# Designing a minibinder for ribosomal protein uL23

The target is the bacterial large ribosomal subunit protein uL23.

Target sequence: MNFNHFIIKPVVTEKSSQAWENGKYTFVVSNDANKVAIKNAIREIYGVRVVDVNVRPTPQKVRVVGRGREIVKRKAVKKATITLEPGIKLDFYKFQK

Starting binder sequence: SMTVEEYVARFLEKYPQYANPEYIMHIPVAAYNKKKGASDEEIREAVDDLPDYVADDIMEGLQ

A model of the two together, with the target as the first chain:
């Protein structure tokens, strides 16, 4: 019970990066995270206000194609897609000089 | 203590080559996790999507 971090890592793929144009960003989050915890963490990490959070189970390695008992052997985590205020982006190039 | 934003700015002064979208998304999360008590192993696993030399630089920059 020593972990107060809810955001594990960003999901940076071609698919997820296309959603950045709509102010939507996806993260791997702790199974223990709820929407409030995720909003607070994003504000601490990036300093931005989150207007919506969609949390869903992660399809492991097998993709969501059909189902039986074929569960990927990775630990269970969740994905969260956050939506920022209109016109707000995670733009980090302002730190570049 | 230093905010995540302050850490990222200092990190990019040392490693300006990582100021692109792929790497810059990871760095603030790594700093946050360090502040929240994640172990170095947990943080390293979270940046395993990146080349080893980039992940090494991130781990060093977390000081």
């Amino acid at each position: 019970m020593n972990f107060n971090h809810f955001i594990i890592k960003p999901v940076v793929t071609e698919k997820s990066s296309q959603a950045w144009e709509n102010g939507k960003y996806t993260f791997v989050v702790s199974n223990d995270a709820n929407k409030v915890a995720i909003k607070n963490a994003i504000r601490e990490i990036y300093g931005v206000r989150v207007v919506d959070v969609n949390v869903r189970p992660t399809p492991q390695k097998v993709r969501v194609v059909g189902r039986g008992r074929e569960i990927v052997k990775r630990k269970a985590v969740k994905k969260a897609t956050i939506t920022l205020e209109p016109g707000i982006k995670l733009d980090f190039y302002k730190f570049q000089k | 203590s230093m905010t995540v934003e302050e850490y990222v700015a200092r990190f990019l002064e040392k490693y300006p080559q990582y100021a692109n979208p792929e790497y810059i998304m990871h760095i603030p999360v790594a700093a946050y996790n360090k502040k929240k008590g994640a172990s170095d192993e947990e943080i390293r696993e979270a940046v395993d999507d990146l080349p080893d030399y980039v992940a090494d630089d991130i781990m060093e920059g977390l000081q």

All structures and effects described here are computed predictions of the binding interface, not measurements.

Mutant 1. The binder's Tyr32, in helix 2, rests against the target's Ala41, Glu44 and Ile45. What happens on changing Tyr32 to Trp? Prediction: The mutant binds better and becomes the best design so far. Trp32 keeps those contacts, adds the target's His5, Phe6 and Ile7, and hydrogen-bonds to Glu44. The larger ring system probably covers more of this patch.

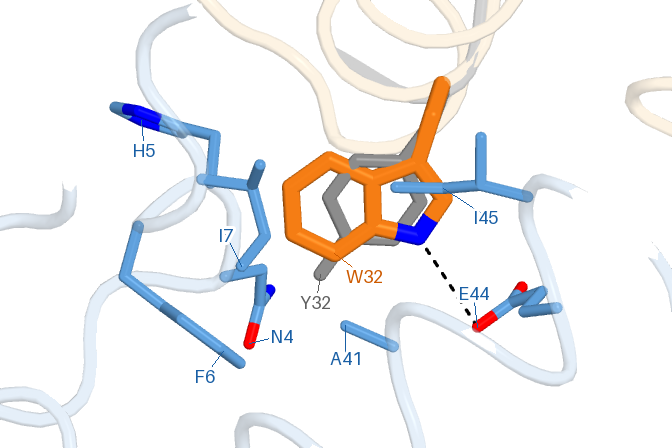
Tyr32 to Trp near the target's His5, Ile7, Glu44 and Ile45, with the old side chain gray, the new one orange and target residues blue. Dashes in these pictures mark polar contacts in a single prediction; a bond that most other predictions lack is treated as absent in the text.

Mutant 2. In binder helix 2, Pro28 meets the target's Tyr46 and Phe95, while Asn33 touches the target's His5 and hydrogen-bonds to its Ile7 backbone. What do Pro28 to Ala and Asn33 to Leu do together? Prediction: Binding is far worse, and neither is kept. The binder can no longer be placed reliably on the target, so no new contacts can be described and the two effects cannot be separated.

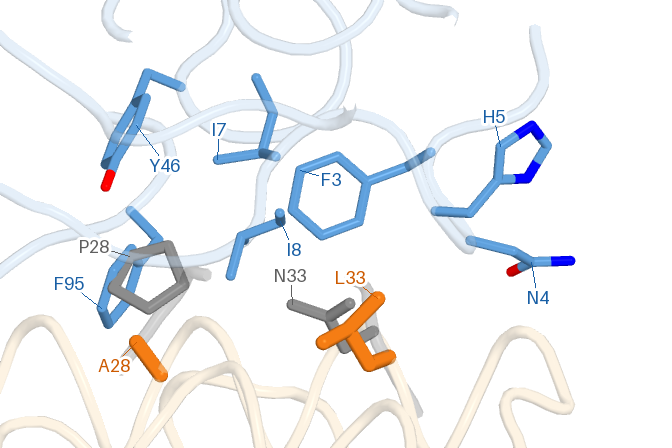
Pro28 to Ala and Asn33 to Leu, with the target's His5, Ile7, Tyr46 and Phe95.

Mutant 3. The binder's Glu22 (helix 2) grazes the target's Val12, and its Glu45 (helix 3) contacts the target's Ile8. How do Glu22 to Trp and Glu45 to Ala fare? Prediction: This mutant binds worse and is set aside. Trp22 spreads over the target's Val12, Thr13 and Glu14, while Ala45 only skims Ile8 and Lys9. Removing two negative charges near a lysine-rich target may cost more than the added contact returns.

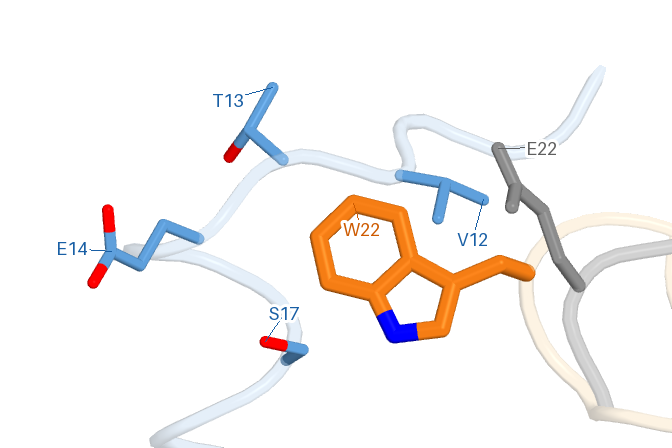
Glu22 to Trp, with the target's Val12, Thr13 and Glu14.

Mutant 4. Glu5, in binder helix 1, forms a salt bridge with the target's Lys94 and lies against its Phe95. Does Glu5 to Arg alter binding? Prediction: It binds about the same, and the best design so far stands. Arg5 only brushes those two residues, which suggests that the salt bridge contributes little.

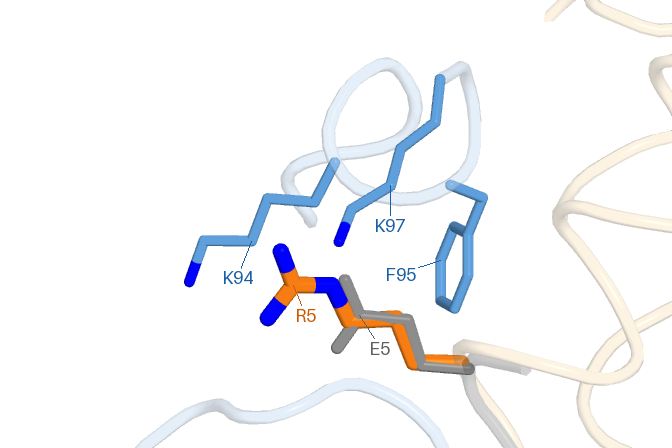
Glu5 to Arg, with the target's Lys94, Phe95 and Lys97.

Mutant 5. In binder helix 2, His26 sits against the target's Pro10 and Val12, and Asn33 touches the target's His5 and hydrogen-bonds to its Ile7 backbone. What follows from His26 to Tyr with Asn33 to Leu? Prediction: The pair binds better, and both are carried forward. Tyr26 keeps the same partners, and Leu33 keeps the target's His5 but cannot make the hydrogen bond. More nonpolar surface may help, though neither substitution can take sole credit. Because Leu33 is tolerated here, Ala28 is the likelier problem in mutant 2.

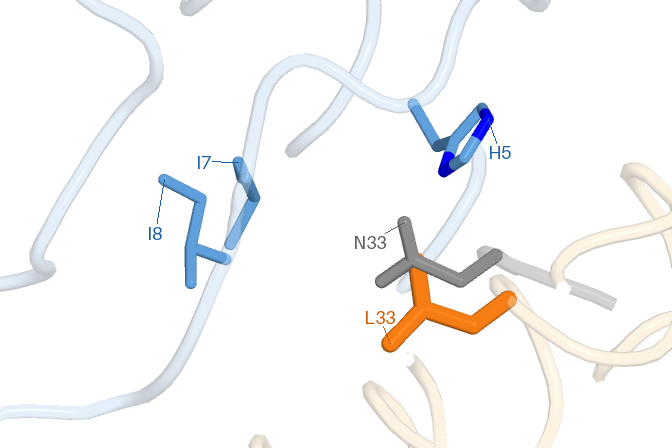
Asn33 to Leu, with the target's His5, Ile7 and Ile8.

Mutant 6. Ile24, in binder helix 2, contacts the target's Tyr46, Leu90, Asp91, Phe92 and Phe95, with a backbone hydrogen bond to Tyr46. The binder's Trp32 spans the target's His5, Ile7, Ala41, Glu44 and Ile45. What about Ile24 to Tyr plus Trp32 to Val? Prediction: It binds worse, so both are dropped. Tyr24 retains only the target's Leu90 and Phe92, and Val32 only Glu44 and Ile45. Each position loses a hydrogen bond and some packing, so either could be responsible.

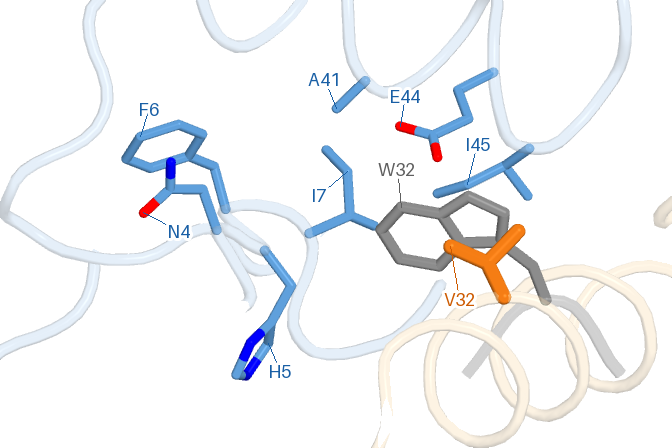
Trp32 to Val, with the target's His5, Ile7, Ala41, Glu44 and Ile45.

Mutant 7. In binder helix 1, Glu5 touches the target's Lys94 and Phe95, while Tyr7 has no consistent partner on the target. What is the effect of Glu5 to Arg with Tyr7 to Arg? Prediction: The mutant binds better and is the new best design so far. Arg5 hydrogen-bonds to the target's Lys94 backbone and keeps Phe95, and the binder's Lys35 gains a salt bridge to the target's Glu44. Arg5 alone was neutral in an earlier design, so Arg7 or the combination may matter. Arg7 makes no lasting target contact, so any role would be indirect.

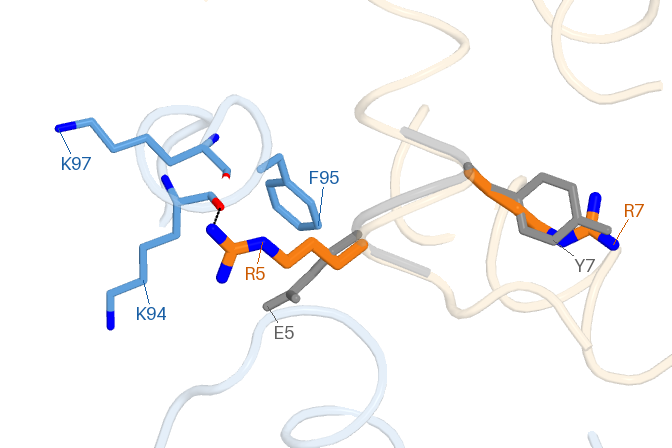
Glu5 to Arg and Tyr7 to Arg, with the target's Lys94, Phe95 and Lys97.

Mutant 8. The binder's Ile24 nestles among the target's Tyr46, Leu90, Asp91 and Phe92, and the binder's Glu45 lightly touches the target's Ile8 and Lys9. How does binding respond to Ile24 to Tyr and Glu45 to Trp? Prediction: It is far worse, and the pair is discarded. Trp45 meets the target's Ile8, but the binder shifts, Tyr24 merely grazes the target's Tyr93, and helix 1 loses contacts with its Lys94, Phe92 and Phe95. Both mutants with Tyr24 lose ground, suggesting that the ring fits poorly, although it is never tested alone.

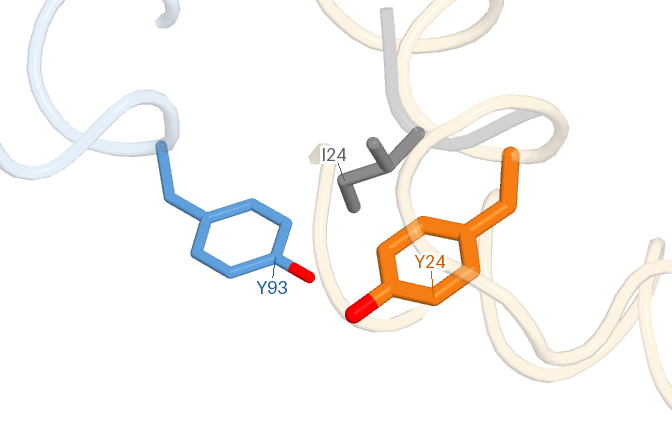
Ile24 to Tyr near the target's Tyr93, with the old binder laid onto the new pose.

Mutant 9. In binder helix 2, Ile27 leans on the target's Phe92 and Leu33 on the target's His5. What comes of Ile27 to Leu and Leu33 to Phe? Prediction: The result binds worse and is not retained. Phe33 extends to the target's Ile7 and Ile8, but Leu27 and the binder's Val8 and Leu12 all lose the target's Phe92. Loosening the nonpolar cluster around that ring plausibly outweighs the gain.

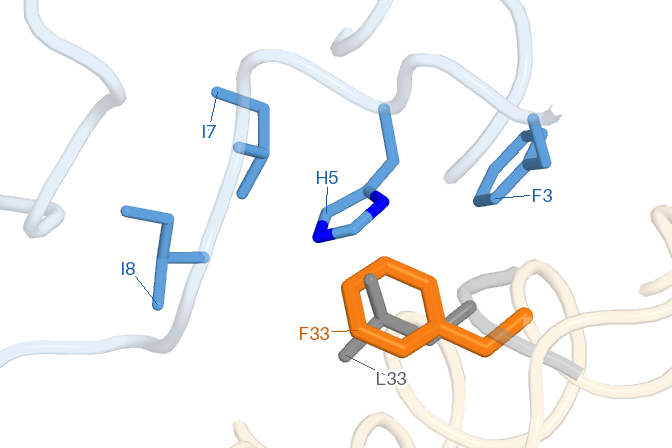
Leu33 to Phe, with the target's Phe3, His5, Ile7 and Ile8.

Mutant 10. Asp49, in a binder loop, forms a salt bridge with the target's Lys9. Does Asp49 to Glu make a difference? Prediction: Binding is essentially unchanged, and Asp49 stays. Glu49 gives up the bridge and just brushes the target's Val12, so this charge pair is probably dispensable.

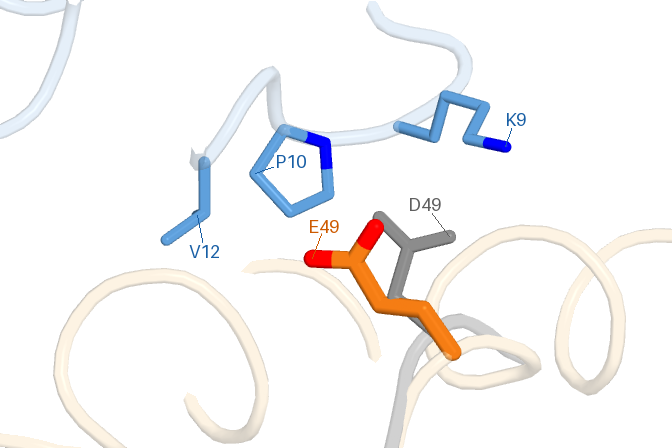
Asp49 to Glu, with the target's Lys9, Pro10 and Val12.

Mutant 11. The binder's Arg5 hydrogen-bonds to the target's Lys94 backbone and rests on its Phe95. What does Arg5 to His do? Prediction: The mutant binds about as well, and Arg5 is retained. His5 of the binder reproduces both interactions, so a full positive charge seems unnecessary here.

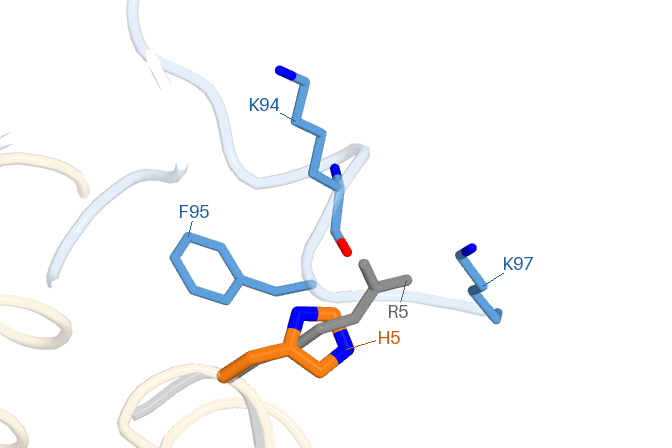
Arg5 to His, with the target's Lys94, Phe95 and Lys97.

Mutant 12. Glu42, in binder helix 3, hydrogen-bonds to the target's His5. What happens with Glu42 to Ala? Prediction: There is no appreciable change in binding, and Glu42 remains. Ala42 has no stable contact with the target. The lost bond may be worth little because water can satisfy the same polar groups.

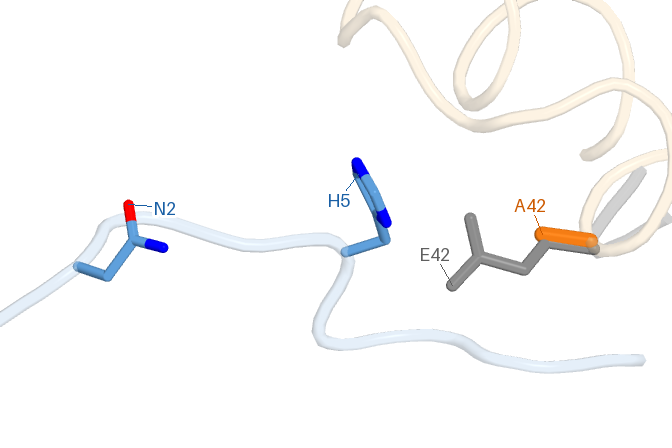
Glu42 to Ala, with the target's Asn2 and His5.

Mutant 13. The binder's Pro28 lies against the target's Tyr46, Phe92 and Phe95. How does Pro28 to Val compare? Prediction: It binds worse, so proline stays. Val28 keeps the target's Tyr46 and Phe95 but loses Phe92, as do the binder's Val8 and Leu12. Together with mutant 2, this suggests that proline's compact ring, or the helix shape it imposes, suits these aromatic residues.

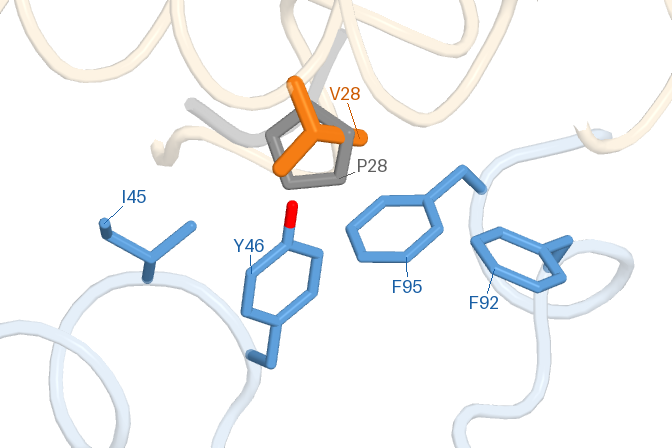
Pro28 to Val, with the target's Ile45, Tyr46, Phe92 and Phe95.

Mutant 14. The binder's Arg5 engages the target's Lys94 and Phe95, while Val29 in binder helix 2 skims the target's Ile7, Phe27, Ile45 and Tyr46. What results from Arg5 to His with Val29 to Gln? Prediction: This mutant binds far worse and is dropped. Position 5 keeps its contacts, and that substitution alone was neutral, which points to Gln29. It hydrogen-bonds to the target's backbone at Ile7 and Ile8, but the binder's Ile24 loses the target's Tyr46. A longer, polar side chain probably crowds this nonpolar spot.

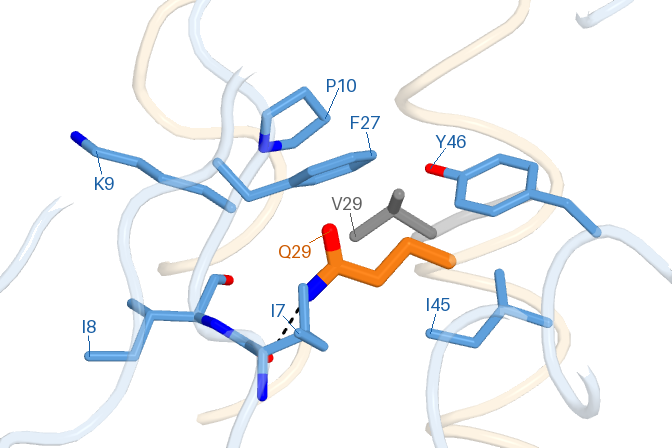
Val29 to Gln, with the target's Ile7, Ile8, Phe27, Ile45 and Tyr46.

Mutant 15. The binder's Arg5 meets the target's Lys94 backbone and Phe95, and Asn20, in a binder loop, grazes the target's Phe92. What about Arg5 to Tyr and Asn20 to His? Prediction: Binding is comparable, and neither is adopted. Tyr5 lies against the target's Lys94 and Phe95 without the hydrogen bond, and His20 remains marginal. Position 5 again appears permissive.

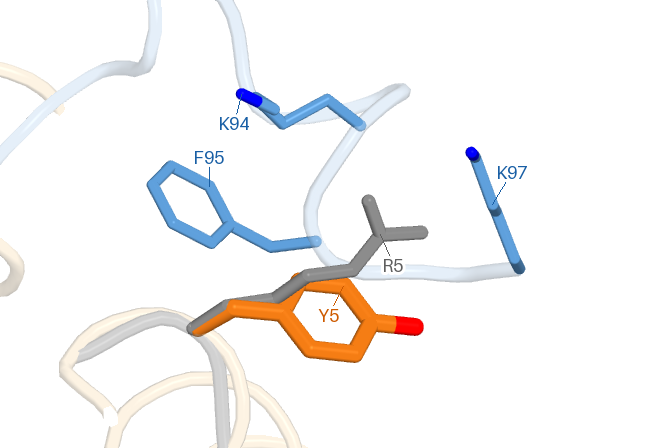
Arg5 to Tyr, with the target's Lys94, Phe95 and Lys97.

Mutant 16. Ala46, in binder helix 3, touches the target's Lys9. What is the effect of Ala46 to Met? Prediction: The mutant binds worse, and alanine is kept. Met46 adds the target's Pro10, while the binder's Glu42 loses its bond to the target's His5. That bond seemed expendable in mutant 12, so the contacts do not explain the decline.

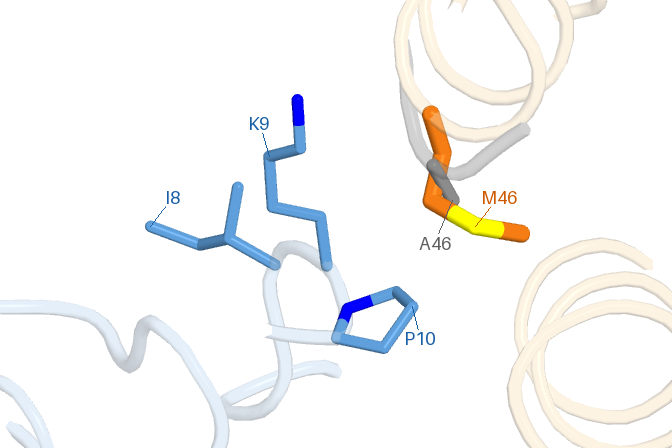
Ala46 to Met, with the target's Ile8, Lys9 and Pro10.

Mutant 17. In binder helix 2, Met25 sits among the target's Pro10, Val12, Trp20, Tyr25 and Phe27. The binder's Lys36 touches the target's Asn4 and His5 and forms a salt bridge with its Glu44. How do Met25 to Phe and Lys36 to Glu fare? Prediction: Together they bind worse and are set aside. Phe25 trades the target's Phe27 for Leu90. Glu36 makes a backbone hydrogen bond with the target's His5 but puts a negative charge beside Glu44. Repulsion is a plausible cause, though the rigid ring could also contribute.

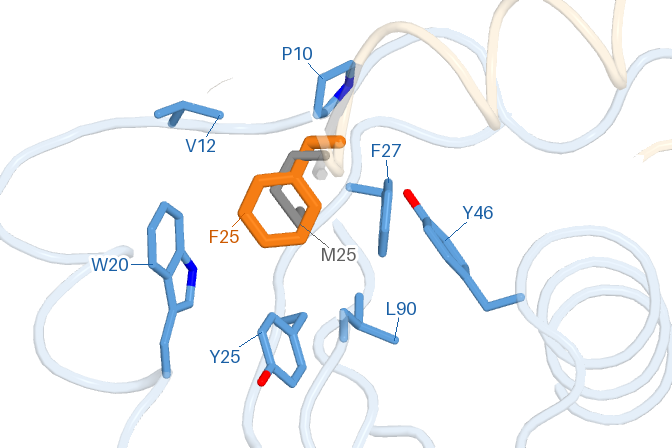
Met25 to Phe, with the target's Pro10, Val12, Trp20, Tyr25, Phe27 and Leu90.

Mutant 18. The binder's Trp32 covers the target's His5, Ile7, Ala41, Glu44 and Ile45 and hydrogen-bonds to Glu44, while Ala38, in a binder loop, touches the target's His5. What follows from Trp32 to Phe with Ala38 to Asn? Prediction: It binds about the same, and the best design so far stands. Phe32 keeps only the target's Ala41, Glu44 and Ile45, and Asn38 brushes Asn2, Asn4 and His5. The contacts do not explain why the smaller ring keeps pace, but tryptophan's hydrogen bond appears optional in this setting.

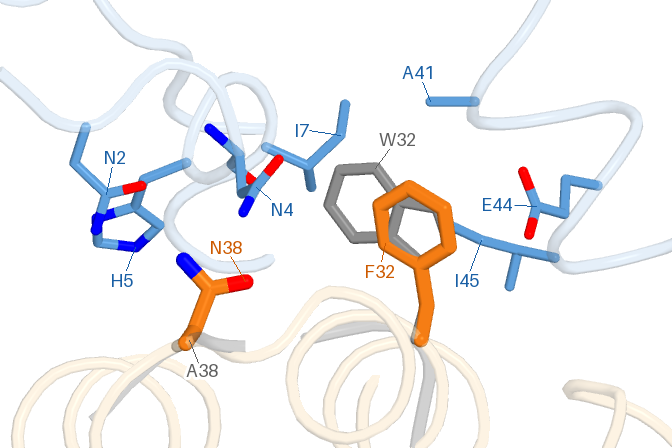
Trp32 to Phe and Ala38 to Asn, with the target's Asn4, His5, Ala41, Glu44 and Ile45.

The overall best is mutant 7, which is predicted to bind far better than the starting design. It carries Glu5 to Arg, Tyr7 to Arg, His26 to Tyr, Tyr32 to Trp and Asn33 to Leu, and its interface is modelled with confidence.

Final binder sequence: SMTVRERVARFLEKYPQYANPEYIMYIPVAAWLKKKGASDEEIREAVDDLPDYVADDIMEGLQ

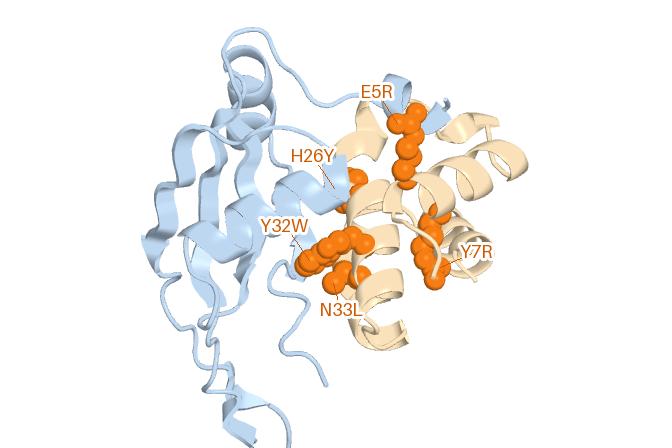
The whole final complex, with the target pale blue, the binder pale orange and the side chains that differ from the start as orange spheres.

For this target, the predictions favor a largely nonpolar face centered on binder helix 2. The target's Tyr46, Phe92 and Phe95 form an aromatic patch served by the binder's Ile24, Ile27 and Pro28, with Val8 and Leu12 joining from helix 1. The binder's Met25 and Tyr26 cover the target's Pro10 and Val12, with the flexible methionine reaching Trp20, Tyr25 and Phe27. Binder position 32 favors an aromatic ring over the target's Ala41, Glu44 and Ile45, with tryptophan the best supported. Leucine suits binder position 33, and lysines at 35 and 36 complement the target's Glu44.

Binder position 5 accepts varied side chains, and the polar contacts at 42 and 49 are each predicted to matter little. The predictions argue against replacing the binder's Pro28, putting glutamine at 29 or putting methionine at 46. On evidence from paired substitutions only, they also disfavor tyrosine at 24, valine at 32 and an acidic residue at 36. Extra contacts elsewhere are not predicted to pay when they come with a looser fit around the target's Tyr46 and Phe92.